# Mutating an antibody Fv against a bacterial DUF5659 domain-containing protein

The starting design is an antibody Fv that sits across strands of a bacterial DUF5659 domain-containing protein, with its light chain reaching the end of a helix. All structures and binding changes here are computed predictions, unconfirmed by measurement.

Target: MKPDKIKNNHITTDDLAFSAYLKMKGYLLIKSDQKKSKSTFTFEVDEDVSQLKVEFINSEFVKFYNEMRNLKKMISVK

Starting design: VH: QITLKESGPTLVKPTQTLTLTCTFSGFSLSTKVGSASWIRQPPGKALEWLASIYKNGITNNNPSLKSRLTVTKDTSKNQVVLTMTNMDPVDTATYYCARRTRGGGGPSGMDVWGQGTLVTVSS VL: DIQMTQSPSSLSTSVGDRVTITCRASQGIYKFLAWYQQKPGKAPKLLIYAASTLQSGVASRFSGSGSGTDFTFTISSLQPEDVATYFCQQYSNVLWTFGQGTKLEIK

This is the structural model for those sequences.
């Protein structure tokens, strides 16, 4: 059973890859907060947040991002 | 057929607070995705974005004017209000309200503008 | 702040000529750029958004191109009613900025 959809007029996230995905899809960045531990980004949306996250997770952008992280790990020196 | 109209004083003395109201017709601030924005243009100069307010009440102010600006909305009156404190002659400009719609294909620029109101700041 | 620089500042050309105006961003803005037309004493009119998407009801002689930092606005065949000042605007970040404008006149 799917939970009820919650319609949102904005998404706030600290996930840089998801934020970049939203920008490239053409969603408007309406706020960015710079905090000591985390930066957050807020986008104006007219769709369900859960659906946008599912689209992101299944996207080629996530595959690209994960491969960048994997390569970064390979070249890191302890 | 969406229209916006700015209203408020056209002459303001230095140090006074300016209050401008933008009234929307043919569009509800409570029911559609989009933003309302204030933009000004000094005579013969470039446009300057002042502030925006979004459907959920999030606001952005131009940081060069941040402490002087307050934007609020009254969805029952279909109005957006700009308050700008400590006015100075350099603030003389035409003040516009505008909105951005989300058409097919995602966010657009500001597609509907009010006619503008000239505010002169003078002794 | 993302600065938007337009070129040229003014342009005088003939009816039927091709007009090109450029806009350069101080940092990458992908395609988050709009073009506006403003006639004297009037509010700006949105012509193009997302760098190249023509706003509904805008004549097809207007077009835009570019991404990243370099953007071009084109009128394929200048008409008398196109006399105006043209502005670019970026909306890539929360601080929206406009170019200084290009005044277009007919010889």
């Amino acid at each position: 059973m799917k939970p009820d959809k919650i319609k949102n007029n904005h998404i706030t996230t600290d996930d840089l890859a998801f934020s970049a995905y939203l920008k490239m899809k053409g969603y408007l960045l309406i706020k960015s907060d710079q905090k000591k531990s985390k930066s957050t980004f807020t986008f104006e949306v007219d769709e369900d947040v859960s659906q946008l996250k599912v689209e992101f997770i299944n996207s080629e952008f996530v595959k690209f991002y994960n491969e960048m992280r994997n390569l970064k790990k390979m070249i890191s020196v302890k | 057929q969406i229209t916006l109209k700015e209203s408020g004083p056209t002459l303001v003395k230095p140090t006074q607070t300016l209050t401008l109201t933008c009234t929307f017709s043919g569009f509800s601030l409570s029911t559609k995705v989009g933003s309302a924005s204030w933009i000004r243009q000094p005579p013969g100069k470039a446009l300057e974005w002042l502030a925006s307010i979004y459907k959920n009440g999030i606001t952005n102010n131009n940081p060069s004017l941040k402490s002087r600006l307050t934007v609020t909305k009254d969805t029952s009156k279909n109005q957006v209000v700009l308050t700008m404190t400590n006015m100075d002659p350099v603030d003389t400009a035409t003040y516009y309200c505008a909105r951005r719609t989300r058409g097919g294909g995602g966010p657009s620029g500001m597609d509907v503008w009010g006619q503008g109101t000239l505010v002169t700041v003078s002794s | 702040d993302i600065q938007m620089t337009q070129s040229p500042s003014s342009l005088s050309t003939s009816v039927g000529d091709r007009v090109t105006i450029t806009c350069r961003a101080s940092q990458g803005i992908y395609k988050f750029l709009a073009w506006y037309q403003q006639k004297p004493g009037k509010a700006p009119k949105l012509l193009i958004y997302a760098a190249s998407t023509l706003q509904s009801g805008v004549a097809s002689r207007f077009s835009g191109s570019g991404s990243g930092t370099d953007f071009t606005f084109t009128i394929s065949s200048l008409q008398p009613e196109d006399v105006a000042t043209y502005f670019c605007q970026q909306y890539s970040n929360v601080l929206w900025t406009f170019g200084q404008g290009t005044k277009l006149e007919i010889k």

H: and L: mark the binder's heavy and light chains, and numbering is sequential along each chain.

In CDR-H2, H:Tyr54 and H:Ile58 rest against target Ile30, H:Asn60 hydrogen-bonds to that residue's backbone, and H:Asn56 to target His10. In CDR-H3, H:Arg100 and H:Arg102 form salt bridges with target Glu44 and Asp46, respectively, while H:Pro107 covers target Gly26 to Leu28. The light chain meets target Lys23, Met24, Gly26 and the strand from Leu29 to Lys31.

Each variant is made from, and compared with, the best design so far, called the incumbent.

## Variant 1

Q: What does H:Y54I + H:N56H do?

A: It is predicted to impair binding, so the incumbent stays. In CDR-H2, the mutations replace the ring lying against target Ile30 and the amide bonded to target His10. The variant cannot be placed reliably, leaving its contacts unknown, and neither mutation can be blamed alone.

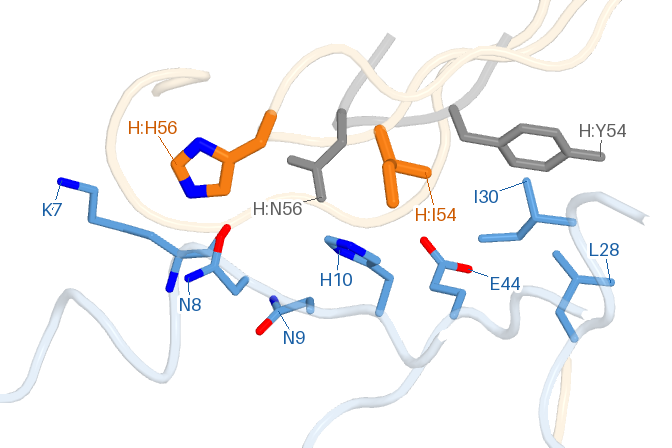
H:Y54I + H:N56H near target His10, Ile30 and Glu44, with old side chains gray, new ones orange and target residues blue. In every panel, a dashed line is a polar contact in that particular model; the text goes by what most predictions agree on, which may be fewer bonds.

## Variant 2

Q: How does H:N56S + H:M110I fare?

A: Predicted binding is essentially unchanged, and neither mutation is kept. The shorter serine still touches target His10 but loses the hydrogen bond. Position H:110 in CDR-H3 has no lasting target contact with either side chain. Both CDR-H3 salt bridges disappear while H:Tyr54 gains contact with target Glu44, suggesting that the bridges are replaceable.

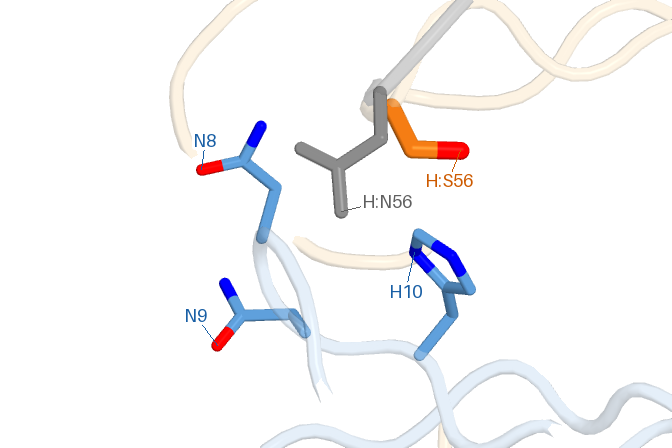
H:N56S beside target Asn8, Asn9 and His10.

## Variant 3

Q: What follows from H:S35T + L:Y30F?

A: Predicted binding stays about level, and the incumbent remains. In CDR-H1, threonine turns a glancing contact with target Glu44 into a hydrogen bond, without evident net benefit. In CDR-L1, phenylalanine leans on target Met24 as tyrosine does, so the hydroxyl appears dispensable.

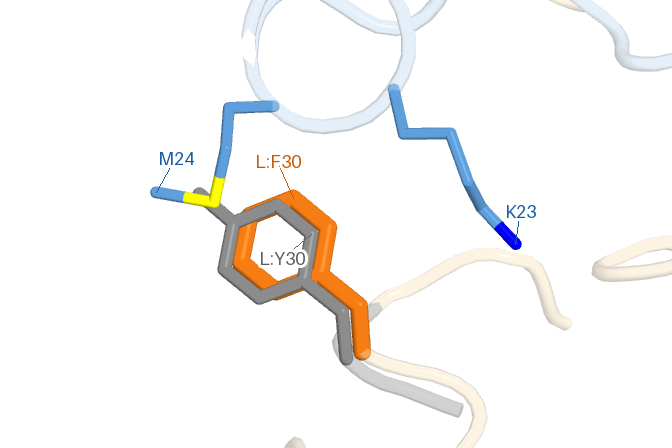
L:Y30F beside target Lys23 and Met24.

## Variant 4

Q: What is the effect of H:G34R + L:Y91V?

A: The variant is a comparable predicted binder and is set aside. The CDR-H1 arginine lies against target Glu44, which glycine only grazes, and L:91 in CDR-L3 stays at the fringe of target Leu28. The pose shifts: L:Val94 reaches target Leu28, while H:Arg102 leaves target Asp46 and L:Tyr30 leaves target Met24. Gains and losses may cancel.

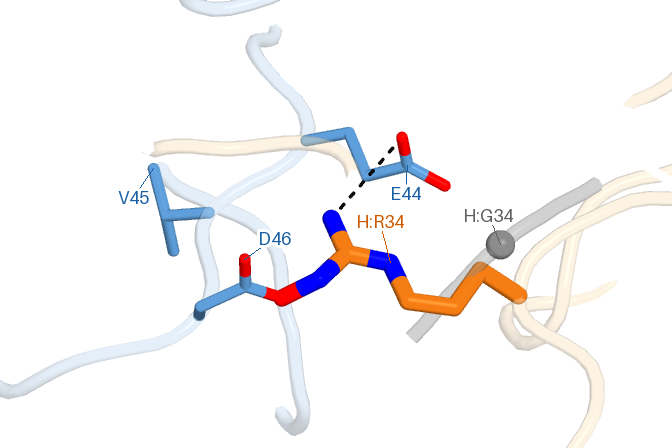
H:G34R near target Glu44, Val45 and Asp46.

## Variant 5

Q: How does H:K55Q + H:N60Q compare?

A: It is a poorer predicted binder and is dropped. In the incumbent's CDR-H2, H:Lys55 touches target Asn9 and H:Asn60 bonds to the backbone of target Ile30. Glutamine's extra carbon could misalign that bond, but no dependable pose shows this, and losing the lysine may also matter.

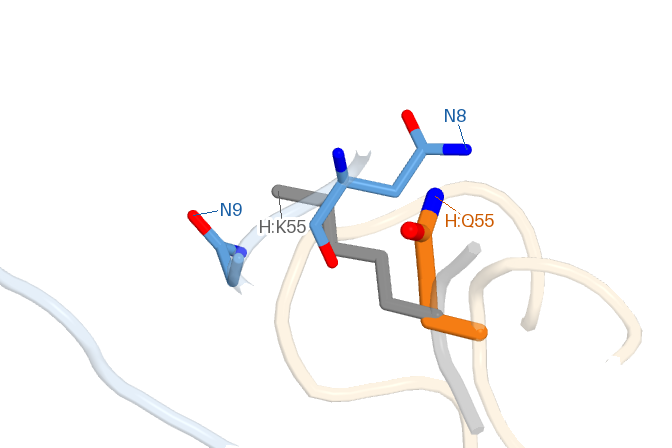
H:K55Q beside target Asn8 and Asn9.

## Variant 6

Q: What happens with H:V33I + H:Y54L?

A: The pair is predicted to destabilize the complex greatly and is discarded. It enlarges the CDR-H1 valine touching target Glu44 and removes the ring against target Ile30. The new contacts are uncertain, but together with variant 1, this suggests that branched aliphatic side chains substitute poorly for the broad face of H:Tyr54.

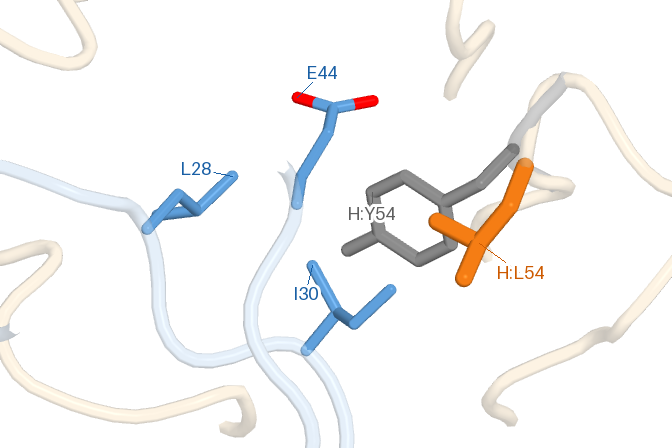
H:Y54L, laid onto the incumbent's pose, near target Leu28, Ile30 and Glu44.

## Variant 7

Q: What does H:G106I + H:P107G do?

A: It is predicted to improve binding and becomes the incumbent. At H:107 in CDR-H3, proline's contacts with target Gly26 to Leu28 give way to a hydrogen bond between the backbones of the new glycine and target Gly26. Proline has a rigid ring and no backbone NH, so removing it plausibly permits this pairing. H:Ile106 only brushes target Lys25 to Tyr27, though it may contribute. The gain comes despite losing the salt bridge from H:Arg102 to target Asp46.

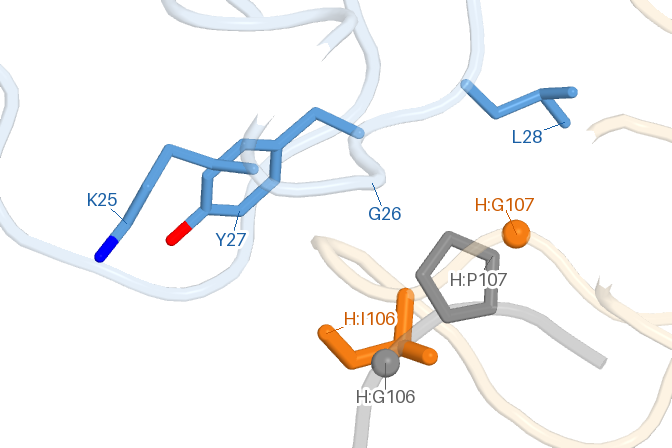
H:G106I + H:P107G along target Lys25, Gly26, Tyr27 and Leu28.

## Variant 8

Q: How does H:Y54I + H:G104S fare?

A: Predicted binding is sharply reduced, and the incumbent stays. The ring against target Ile30 is again removed, and serine replaces a CDR-H3 glycine skimming target Glu44 to Asp46. No trustworthy pose emerges. Losing H:Tyr54 is the recurring suspect, although serine might also restrict the loop.

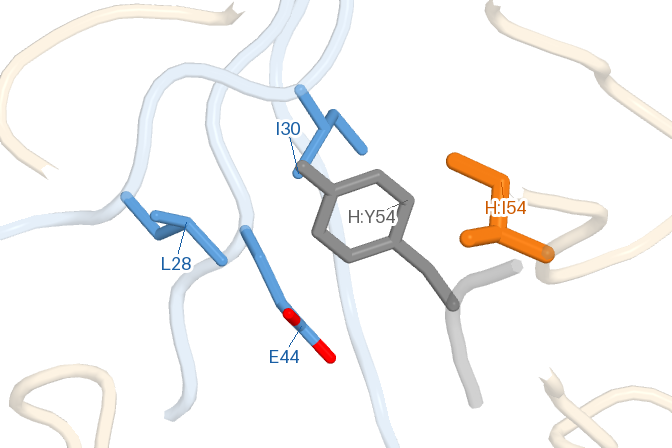
H:Y54I near target Leu28, Ile30 and Glu44.

## Variant 9

Q: What follows from H:N60R + L:F32K?

A: The variant is a far poorer predicted binder and is not kept. It replaces both the amide bonded to target Ile30 and the CDR-L1 ring covering target Lys23, Gly26 and Tyr27. Long, positive side chains may suit this lysine-bearing surface badly, but there is no reliable structure to check that inference.

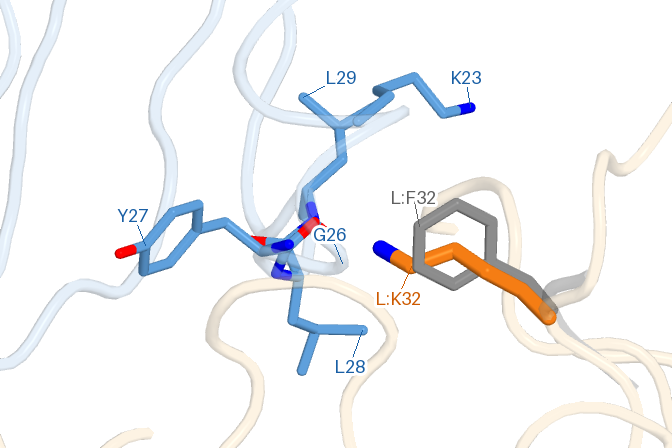
L:F32K, laid onto the incumbent's pose, near target Lys23, Gly26 and Tyr27.

## Variant 10

Q: What is the effect of L:Y30L?

A: This single mutation is predicted to stabilize the complex and is carried forward. Tyrosine touches target Met24 and hydrogen-bonds to its backbone. Leucine gives up that bond but nestles against both target Lys23 and Met24. Since phenylalanine brings no evident gain in variant 3, leucine's branched shape probably fits this helix end better than a ring.

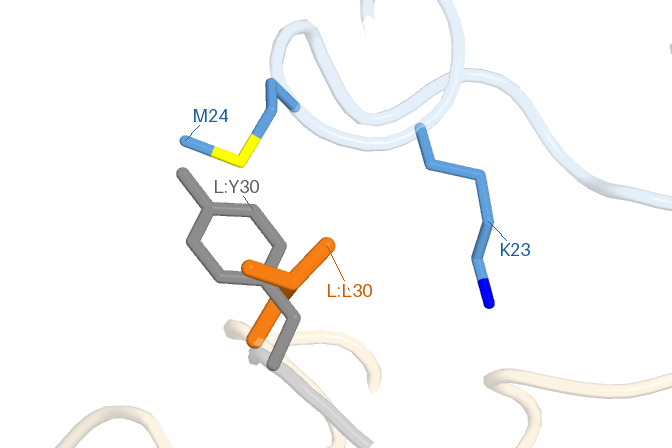
L:Y30L beside target Lys23 and Met24.

## Variant 11

Q: How does H:G104R + L:V94F compare?

A: Predicted binding is reduced, so both mutations are dropped. Arginine, like glycine, hardly reaches target Asp46. In CDR-L3, phenylalanine keeps valine's contacts with target Leu29 to Lys31 and adds Ser32. These contacts do not explain the loss.

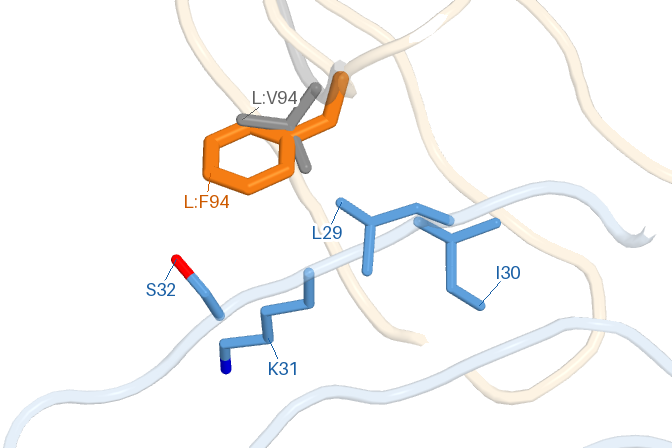
L:V94F along target Leu29, Ile30, Lys31 and Ser32.

## Variant 12

Q: What happens with H:N56D + H:G107A?

A: The variant is a better predicted binder and becomes the incumbent. Aspartate, a good hydrogen-bond acceptor, keeps the bond to target His10 and also settles against it. Alanine preserves the backbone bond to target Gly26 and adds contact with target Leu28, a natural partner for a methyl group. The backbone of H:Thr59 also gains a hydrogen bond to target Lys31. Either mutation, or both, could be responsible.

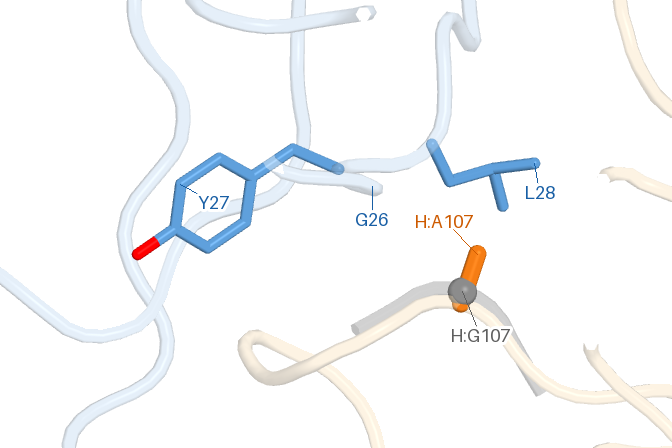
H:G107A beside target Gly26, Tyr27 and Leu28.

## Variant 13

Q: What does H:G103S do?

A: It leaves predicted binding about the same and is not adopted. This CDR-H3 glycine grazes target Lys7, Asn8 and Glu44, and serine grazes only Glu44. The position seems too peripheral for so small a change to matter.

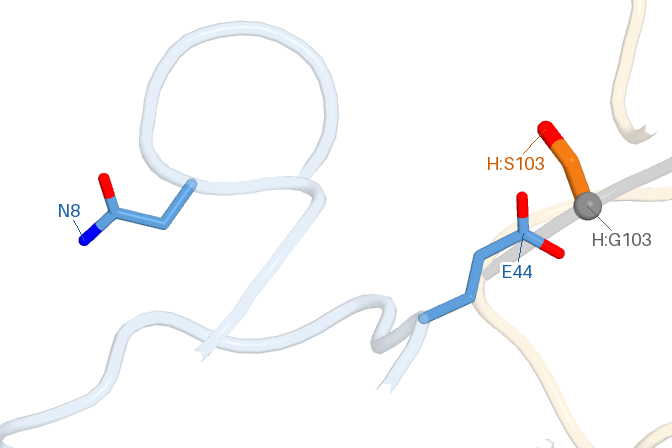
H:G103S near target Asn8 and Glu44.

## Variant 14

Q: How does H:G104R + L:F32Q fare?

A: The pair is predicted to impair binding and is discarded. In this incumbent, H:Gly104 shares a backbone hydrogen bond with target Asp46, which arginine loses. Glutamine only skims target Lys23, Gly26 and Tyr27, where phenylalanine sits closely. Either loss might outweigh a new contact between L:Tyr91 and target Leu28.

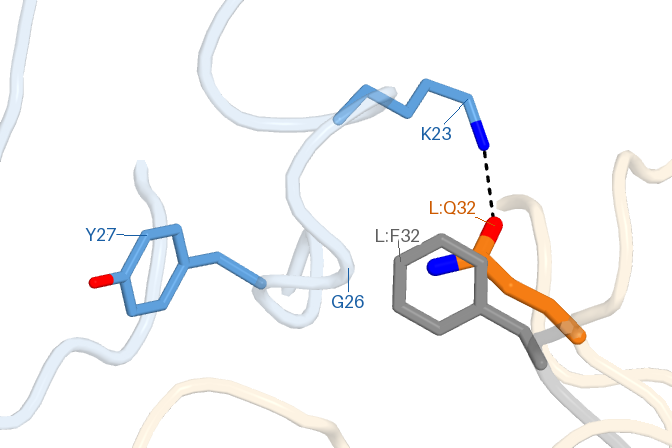
L:F32Q near target Lys23, Gly26 and Tyr27.

## Variant 15

Q: What follows from H:R100K + L:V94D?

A: Predicted binding is roughly unchanged, and the incumbent stands. Lysine trades arginine's contact with target Leu28 for a salt bridge to target Glu44. Aspartate stays against target Lys31 but exchanges valine's contacts with Leu29 and Ile30 for hydrogen bonding to Ser32. H:Tyr54 also reaches target His10, and L:Tyr91 target Leu28. These gains appear to offset the lost nonpolar contacts.

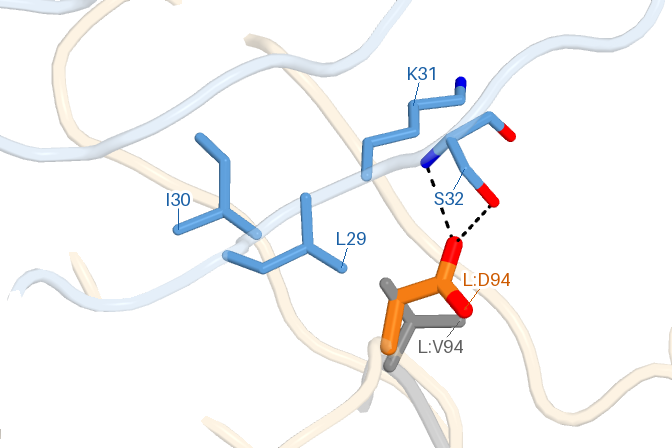
L:V94D along target Leu29, Ile30, Lys31 and Ser32.

## The resulting design

Variant 12 is the best overall, differing from the start by H:N56D + H:G106I + H:P107A + L:Y30L. It is a far better predicted binder than the starting design, with an interface modelled at moderate confidence.

Final design: VH: QITLKESGPTLVKPTQTLTLTCTFSGFSLSTKVGSASWIRQPPGKALEWLASIYKDGITNNNPSLKSRLTVTKDTSKNQVVLTMTNMDPVDTATYYCARRTRGGGIASGMDVWGQGTLVTVSS VL: DIQMTQSPSSLSTSVGDRVTITCRASQGILKFLAWYQQKPGKAPKLLIYAASTLQSGVASRFSGSGSGTDFTFTISSLQPEDVATYFCQQYSNVLWTFGQGTKLEIK

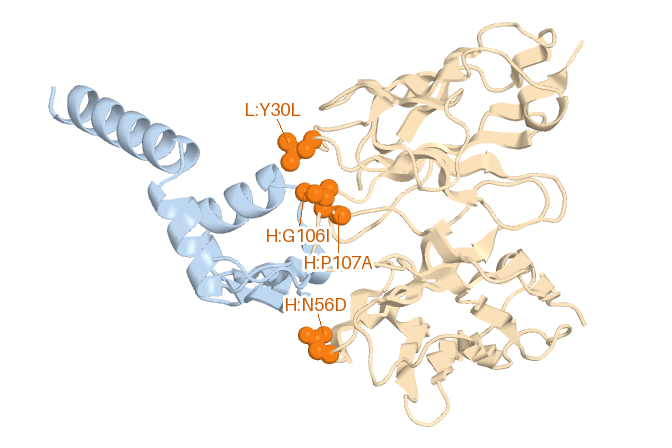
The whole final complex, with the target pale blue, the binder pale orange and side chains that differ from the start as orange spheres.

## What this target wants

Around target Ile30, the predictions favor keeping the ring of H:Tyr54 and the short amide of H:Asn60, with an acceptor such as aspartate at H:56 facing target His10. At target Gly26 and Leu28, they favor a small residue at H:107 whose backbone can hydrogen-bond, alongside H:Ile106. Around target Lys23 and Met24, they favor the ring of L:Phe32 and leucine at L:30, the only gain traced to a single mutation.

The predictions argue against aliphatic replacements at H:54, longer side chains at H:60, polar ones at L:32 and loss of glycine at H:104, though each warning rests on paired mutations. Salt bridges to target Glu44 and Asp46 appear optional, and close fit and backbone hydrogen bonding seem to matter more.